# Fitting a nanobody to a Death on curing protein

The target is a Death on curing protein from Pirellulales, or possibly one domain of it.

Target sequence: MSLRHRLSSLAEQDVAQIVEYLAKANLDAALAFIDQLSERFRLLEAYPESGERYSDPQRGLRRTSLDNYVVIYQTLDDAILIVRVVHGARDLHELL

Starting nanobody: EVQLVESGGGLVQAGGSLRLSCVASGIDVSKSFMAWYRQPPGNERDWVATIYRFYKKYADSVKGRFTVSRDNAKNTLYLQMNSLEPEDTATYYCWDNRNDIWGQGTLVTVSS

A model of the two together, with the target as the first chain:
Amino acid sequence: MSLRHRLSSLAEQDVAQIVEYLAKANLDAALAFIDQLSERFRLLEAYPESGERYSDPQRGLRRTSLDNYVVIYQTLDDAILIVRVVHGARDLHELL
Amino acid sequence: EVQLVESGGGLVQAGGSLRLSCVASGIDVSKSFMAWYRQPPGNERDWVATIYRFYKKYADSVKGRFTVSRDNAKNTLYLQMNSLEPEDTATYYCWDNRNDIWGQGTLVTVSS
Repeated sequence: MSLRHRLSSLAEQDVAQIVEYLAKANLDAALAFIDQLSERFRLLEAYPESGERYSDPQRGLRRTSLDNYVVIYQTLDDAILIVRVVHGARDLHELL
Repeated sequence: EVQLVESGGGLVQAGGSLRLSCVASGIDVSKSFMAWYRQPPGNERDWVATIYRFYKKYADSVKGRFTVSRDNAKNTLYLQMNSLEPEDTATYYCWDNRNDIWGQGTLVTVSS
């Protein structure tokens, strides 16, 4: 499988906010989060179907959990699009 | 021994572009938390951009104009600078967080 991941503009903002929050308390925590997320993205590139279907199947959205965070993604013809990265307790309908 | 060597600086007219390189040895750029900084003449060193794995962040003053990237095969970090302004004139440094090592710097001069 040769799909590559891309982050949407909103996903980039999501990640930046989480990283900044974690880094204020502990830089190592922020780096660990990026490491875990990077490994999850690599997993999604290899196994695009590994996440649970999310919302309308025709939209092709899937979700996967990472600690207290949820990664929302979509498989495109040539890429895995990371749509959002959010805290699991938030209302995802509002964010999409 | 960890070494960082910047290159690519020079004189360029406002509106122009330059690509800086930072060749690393002794560390693996693909797994390193690294940054570009710049020191304008007579001023303190200012943060420009950060890269760690997929994660990239830019100072507001360069957002949309500068892009940080890397070539893992060459163990090299890049800073692509577009739409350069005289205020971008500075010595540019790459930095590795883990070892707290700086390169020697490369001078960028943007003429009006």

The site is a mostly helical surface where the target's hydrophobic Val15, Leu31, Ile34 and Phe41 lie near the acidic Glu20 and Asp35. Numbering runs sequentially along each chain, not by an antibody scheme.

Every structure and binding outcome here comes from prediction rather than measurement. Each step edits the incumbent, the best design so far, within its three binding loops (CDR1 to CDR3).

## The CDR2 aromatics and CDR1

Problem: Step 1 is Y52H+F54V, in CDR2. Binder Tyr52 touches target Leu31 and Ile34 and hydrogen-bonds to Asp35, while binder Phe54 nestles among target Leu7, Val15, Ile34, Leu37, Ser38 and Phe41. Is affinity left intact?

Solution: No, predicted affinity drops sharply, and no reliable binding arrangement emerges. Both side chains shrink, probably sacrificing hydrophobic contact, but their effects cannot be separated.

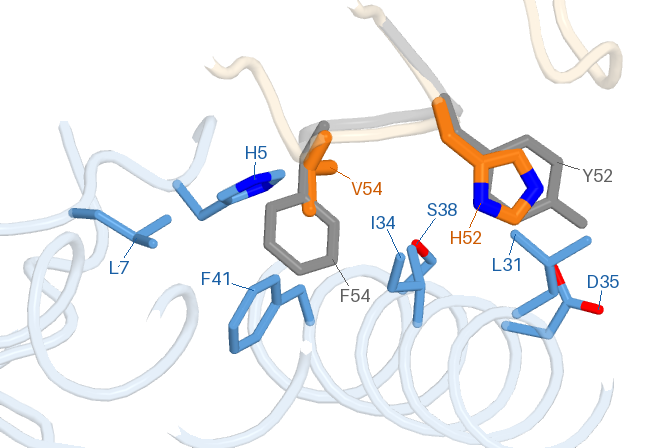
Y52H+F54V is overlaid on the incumbent's pose near target Leu31, Asp35 and Phe41, with old side chains gray, new ones orange and target residues blue. The close-ups each come from a single predicted structure, whose polar contacts are dashed; some don't hold up in repeat predictions, and the text doesn't count them.

Problem: Step 2 is D28T. The binder's Asp28, in CDR1, has no lasting contact with the target. What does this do to the strength of the complex?

Solution: It strengthens the modelled complex, and this design becomes the incumbent. Thr28 makes no lasting contact either, so the contacts do not explain the gain.

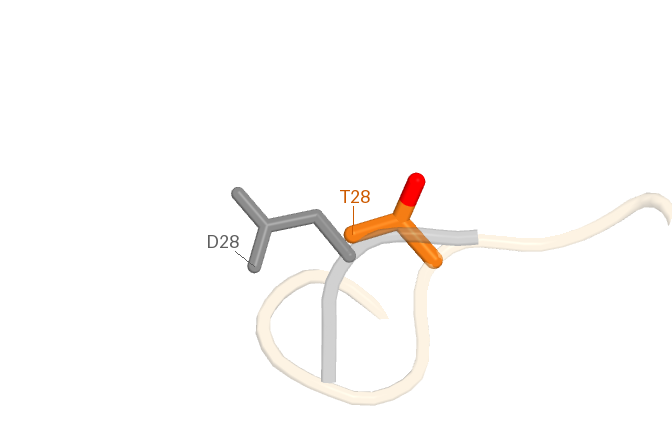
D28T is shown with no target residue close enough to draw.

Problem: Step 3 is F54E. Binder Phe54 now rests against target Val15, Ile34, Leu37, Ser38 and Phe41. Which way does binding move?

Solution: Steeply downward in the prediction, with no dependable pose. Burying a carboxylate among hydrophobic residues is probably too costly.

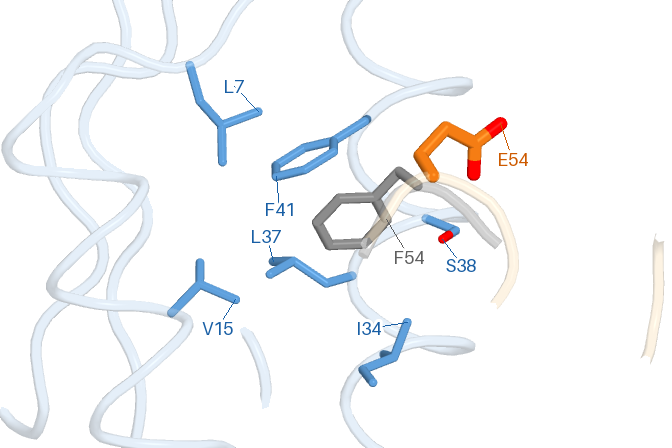
F54E is overlaid near target Val15, Ile34 and Phe41.

Problem: Step 4, F54Y, adds a hydroxyl to the same binder ring in that pocket. Does affinity hold?

Solution: No, computed affinity falls heavily, and the binder cannot be placed with confidence. The pocket may offer the hydroxyl neither room nor a suitable partner.

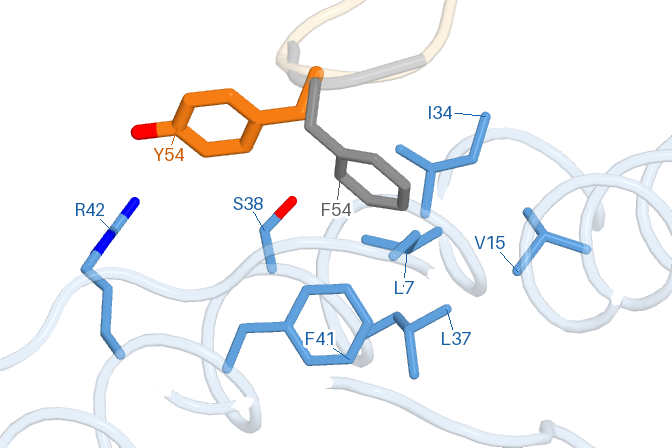
F54Y is overlaid near target Leu37, Ser38 and Phe41.

## The hydrophobic patch and its acidic neighbors

Problem: Step 5 is Y52F+R53M. Binder Tyr52 hydrogen-bonds to target Asp35, and its CDR2 neighbor Arg53 forms a salt bridge with the same acid. Both touch target Ile34. What happens to the complex?

Solution: It is predicted to weaken greatly, leaving no clear pose. Losing both polar links to Asp35 is a plausible cause.

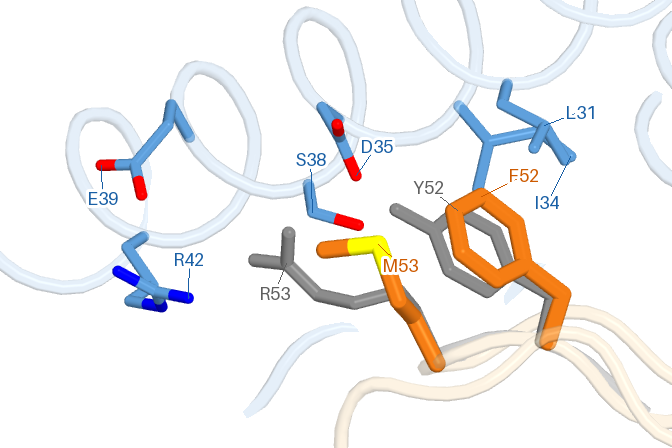
Y52F+R53M is overlaid near target Ile34, Asp35 and Glu39.

Problem: Step 6 is F33S+F54Y. Binder Phe33, in CDR1, leans on target Leu27 and Leu31, while binder Phe54 fills the pocket. In which direction does binding shift?

Solution: Predicted binding deteriorates badly, with no trustworthy placement. F54Y alone does that too, so the cost of F33S is unknown.

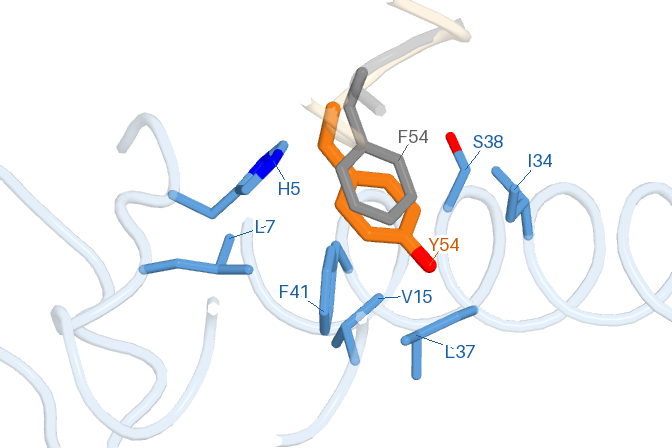
F54Y is shown with target Val15, Ile34 and Phe41.

Problem: Step 7 is K57L. Binder Lys57, in CDR2, forms a salt bridge with target Glu20. Is affinity preserved?

Solution: No, expected affinity plunges and the pose becomes uncertain. Leucine offers neither charge nor hydrogen bonding, and a greasy, branched side chain may suit this polar edge poorly.

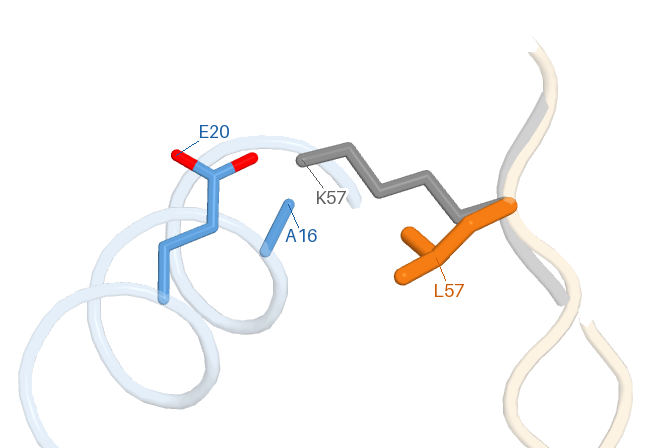
K57L is overlaid near target Ala16 and Glu20.

Problem: Step 8, F54S, replaces the binder ring lying against target Val15 and Phe41 with a small polar group. How does the complex respond?

Solution: The modelled complex weakens. The binder adopts a different pose, in which Ser54 makes backbone-mediated hydrogen bonds with target Glu12. Serine is presumably too small and polar to hold the pocket.

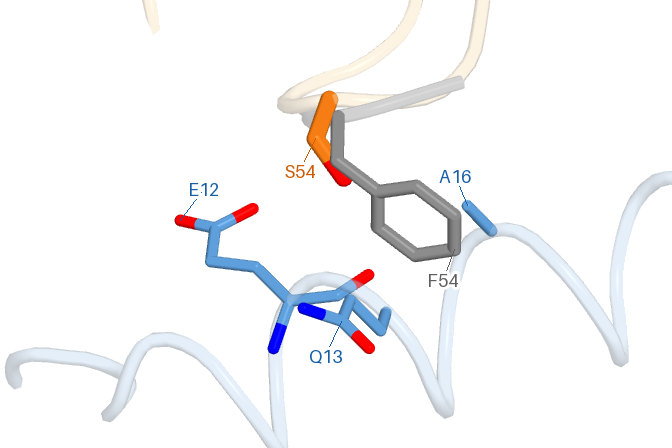
F54S is shown near target Glu12, Gln13 and Ala16, with the old binder laid onto the variant's pose.

Problem: Step 9 is R53Y. Binder Arg53 touches target Ile34 and pairs with Asp35, but also sits near the target's positive Arg42. Where does binding go?

Solution: Far downward in the prediction, without a settled pose. The salt bridge likely outweighs any repulsion, or the rigid ring may fit badly.

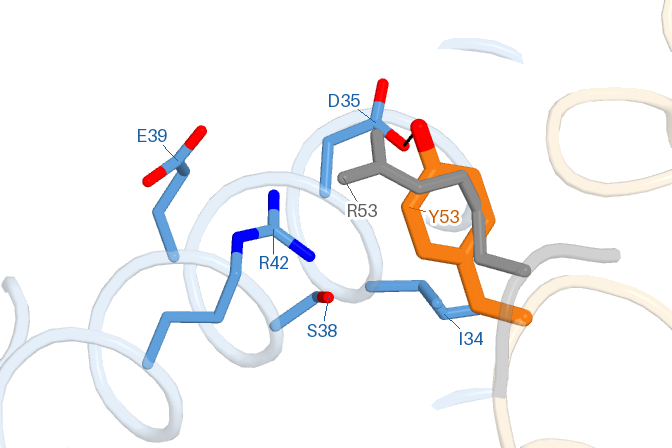
R53Y is shown with target Asp35, Glu39 and Arg42.

Problem: Step 10 is Y52R+Y55L. Binder Tyr52 spans target Leu31, Ile34 and Asp35, and binder Tyr55, also in CDR2, covers target Val15, Val19 and Ile34. Does affinity stay intact?

Solution: No, computed affinity drops steeply and no convincing complex forms. Removing two rings probably costs packing, though neither edit is tested alone.

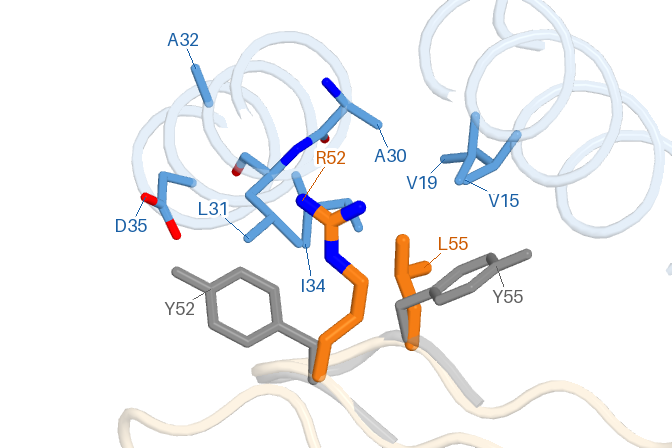
Y52R+Y55L is overlaid near target Val19, Leu31 and Asp35.

## CDR3 and the target's Leu27

Problem: Step 11 is N97Y. Binder Asn97, in CDR3, only grazes target Leu27. What does the edit do to the complex?

Solution: It strengthens the predicted complex and is carried forward. Tyr97 lies against target Leu27 and Leu31 and hydrogen-bonds to the target's Asp28. Tyrosine seems to suit this mixed surface, with a ring for the leucines and a hydroxyl for the acid.

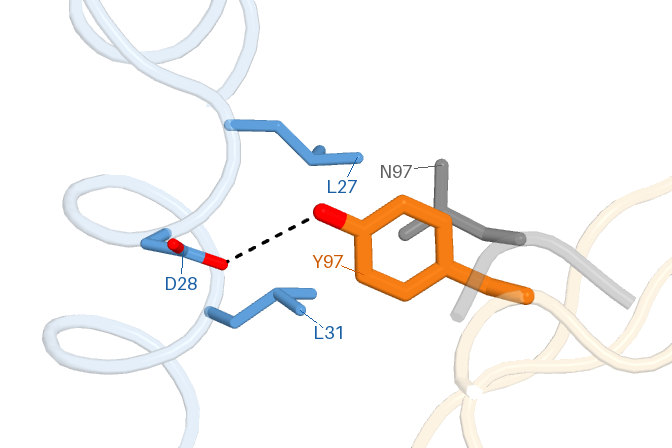
N97Y is shown with target Leu27, Asp28 and Leu31.

Problem: Step 12 is Y52R+Y97W. Binder Tyr52 and Tyr97 both touch target Leu31, and they hydrogen-bond to target Asp35 and Asp28 respectively. Which way does binding move?

Solution: Modelled binding declines severely, with no reliable pose. Y52R also features in step 10, which makes it a suspect, but tryptophan's own effect is unresolved.

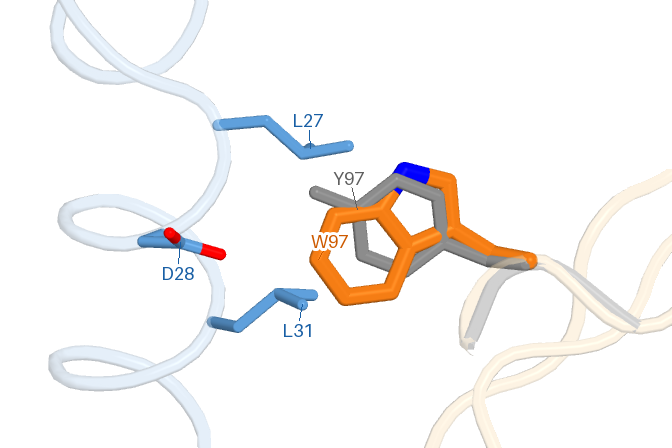
Y97W is overlaid near target Leu27, Asp28 and Leu31.

## Across CDR1 and CDR2

Problem: Step 13 is M34L. Binder Met34, in CDR1, makes no persistent target contact. Is affinity intact?

Solution: Yes, predicted affinity is about the same, and the incumbent stays. Leu34 also lacks persistent contact, and this conservative hydrophobic swap probably disturbs little.

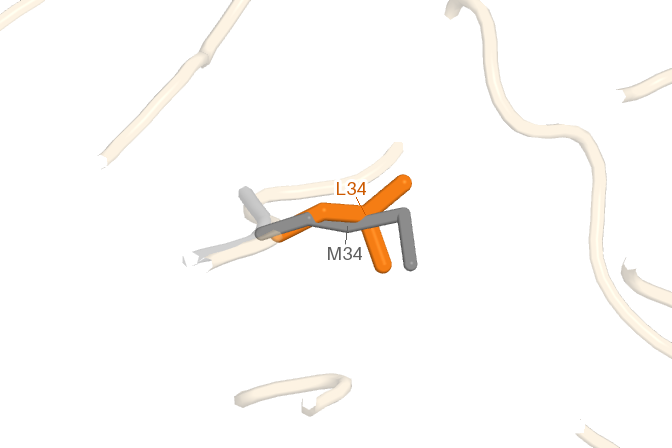
M34L is shown with no target residue close enough to draw.

Problem: Step 14 is F54M. Binder Phe54 still contacts target Val15, Ile34, Leu37, Ser38 and Phe41. What happens to the strength of the complex?

Solution: Its computed strength falls greatly. Met54 keeps Ile34, Leu37 and Phe41 but loses Val15 and Ser38. Hydrophobicity alone appears insufficient without the broad, flat ring.

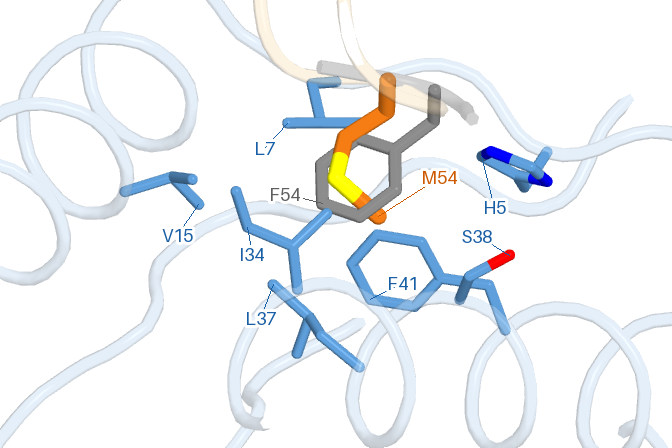
F54M is shown with target Val15, Ile34, Leu37 and Phe41.

Problem: Step 15, F54H, exchanges the binder's phenyl ring in that pocket for an imidazole. How does binding shift?

Solution: Sharply downward in the model, with no credible placement. Histidine is flat but probably too small and polar for these surroundings.

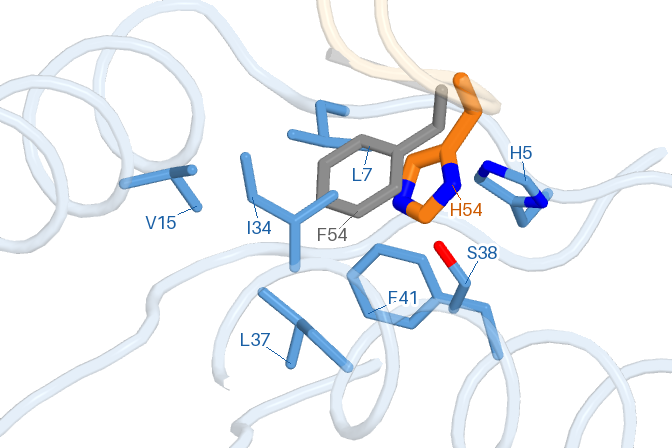
F54H is overlaid near target Leu7, Val15 and Phe41.

Problem: Step 16 is Y52E. Binder Tyr52 covers target Leu31 and Ile34 and hydrogen-bonds to Asp35. Does affinity hold?

Solution: No, expected affinity falls a long way and the pose is unresolved. Glutamate likely repels Asp35 while giving up the ring's packing.

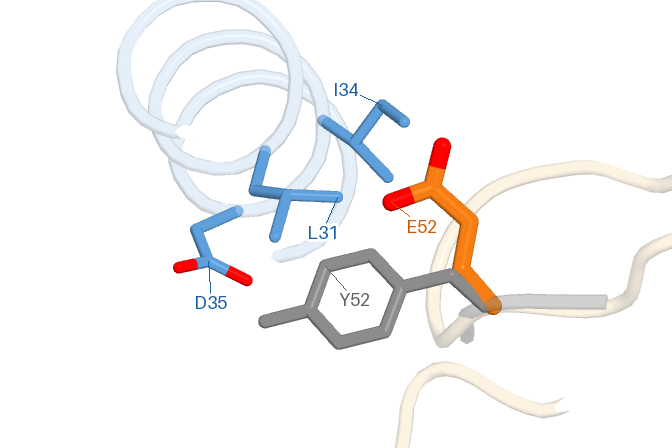
Y52E is overlaid near target Leu31, Ile34 and Asp35.

Problem: Step 17 is M34L+K57Q. Binder Met34 has no regular target partner, while binder Lys57 pairs with target Glu20. What do these edits do to the complex?

Solution: They strengthen the predicted complex, and both enter the incumbent. Leu34 still has no partner, and Gln57 merely brushes target Ala16. Since M34L alone is neutral, K57Q probably drives the gain, perhaps with its help. The contacts do not explain why, but the salt bridge appears dispensable, so leucine's trouble in step 7 may be its greasiness or shape.

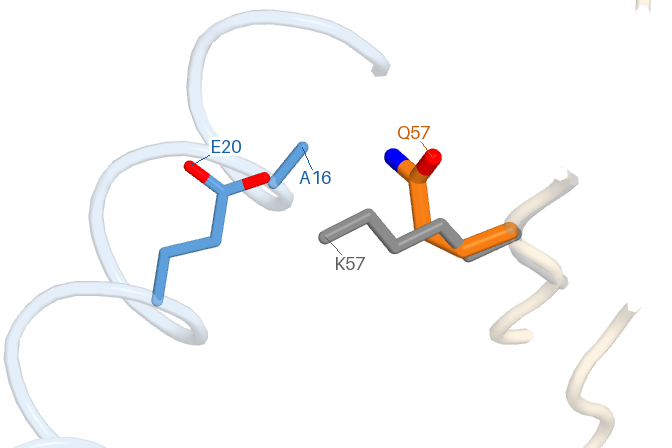
K57Q is shown with target Ala16 and Glu20.

Problem: Step 18 is Y52F+F54M. Binder Tyr52 hydrogen-bonds to target Asp35, and binder Phe54 fills the pocket, again reaching target Leu7. Which direction does binding take?

Solution: Predicted binding worsens greatly, with no dependable pose. F54M alone is already very costly, so the value of Tyr52's hydroxyl remains open.

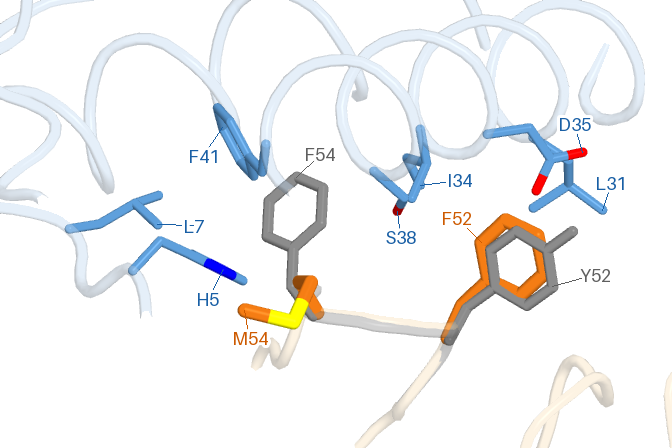
Y52F+F54M is overlaid near target Leu31, Asp35 and Phe41.

## What this target wants

The best design carries D28T+M34L+K57Q+N97Y. It is predicted to bind far better than the start, with moderate confidence in the modelled interface.

Final sequence: EVQLVESGGGLVQAGGSLRLSCVASGITVSKSFLAWYRQPPGNERDWVATIYRFYKQYADSVKGRFTVSRDNAKNTLYLQMNSLEPEDTATYYCWDYRNDIWGQGTLVTVSS

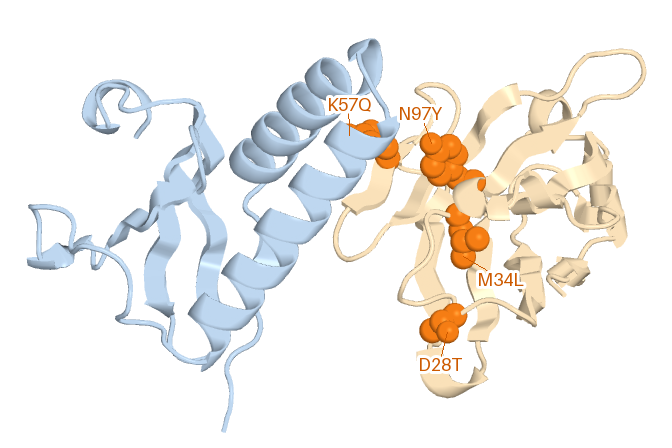
The whole final complex shows the target in pale blue and the binder in pale orange, with edited side chains as orange spheres.

The predictions favor an aromatic core in CDR2. The clearest preference is for binder Phe54 in the hydrophobic pocket, where every replacement tried does worse. Binder Tyr52 combines packing with a hydrogen bond to target Asp35, and binder Arg53 pairs with target Asp35 and Glu39 in the final model. Binder Phe33 and Tyr55 cover more hydrophobic surface, though neither is edited alone.

In CDR3, the models favor Tyr97 against the target's Leu27, Leu31 and Asp28, with binder Arg98 forming a salt bridge to that acid. Away from the core, they favor threonine at binder position 28 and a polar side chain at 57, where glutamine does best alongside Leu34.

The predictions argue against shrinking or adding polarity to binder position 54, and against glutamate at 52, tyrosine at 53 or leucine at 57.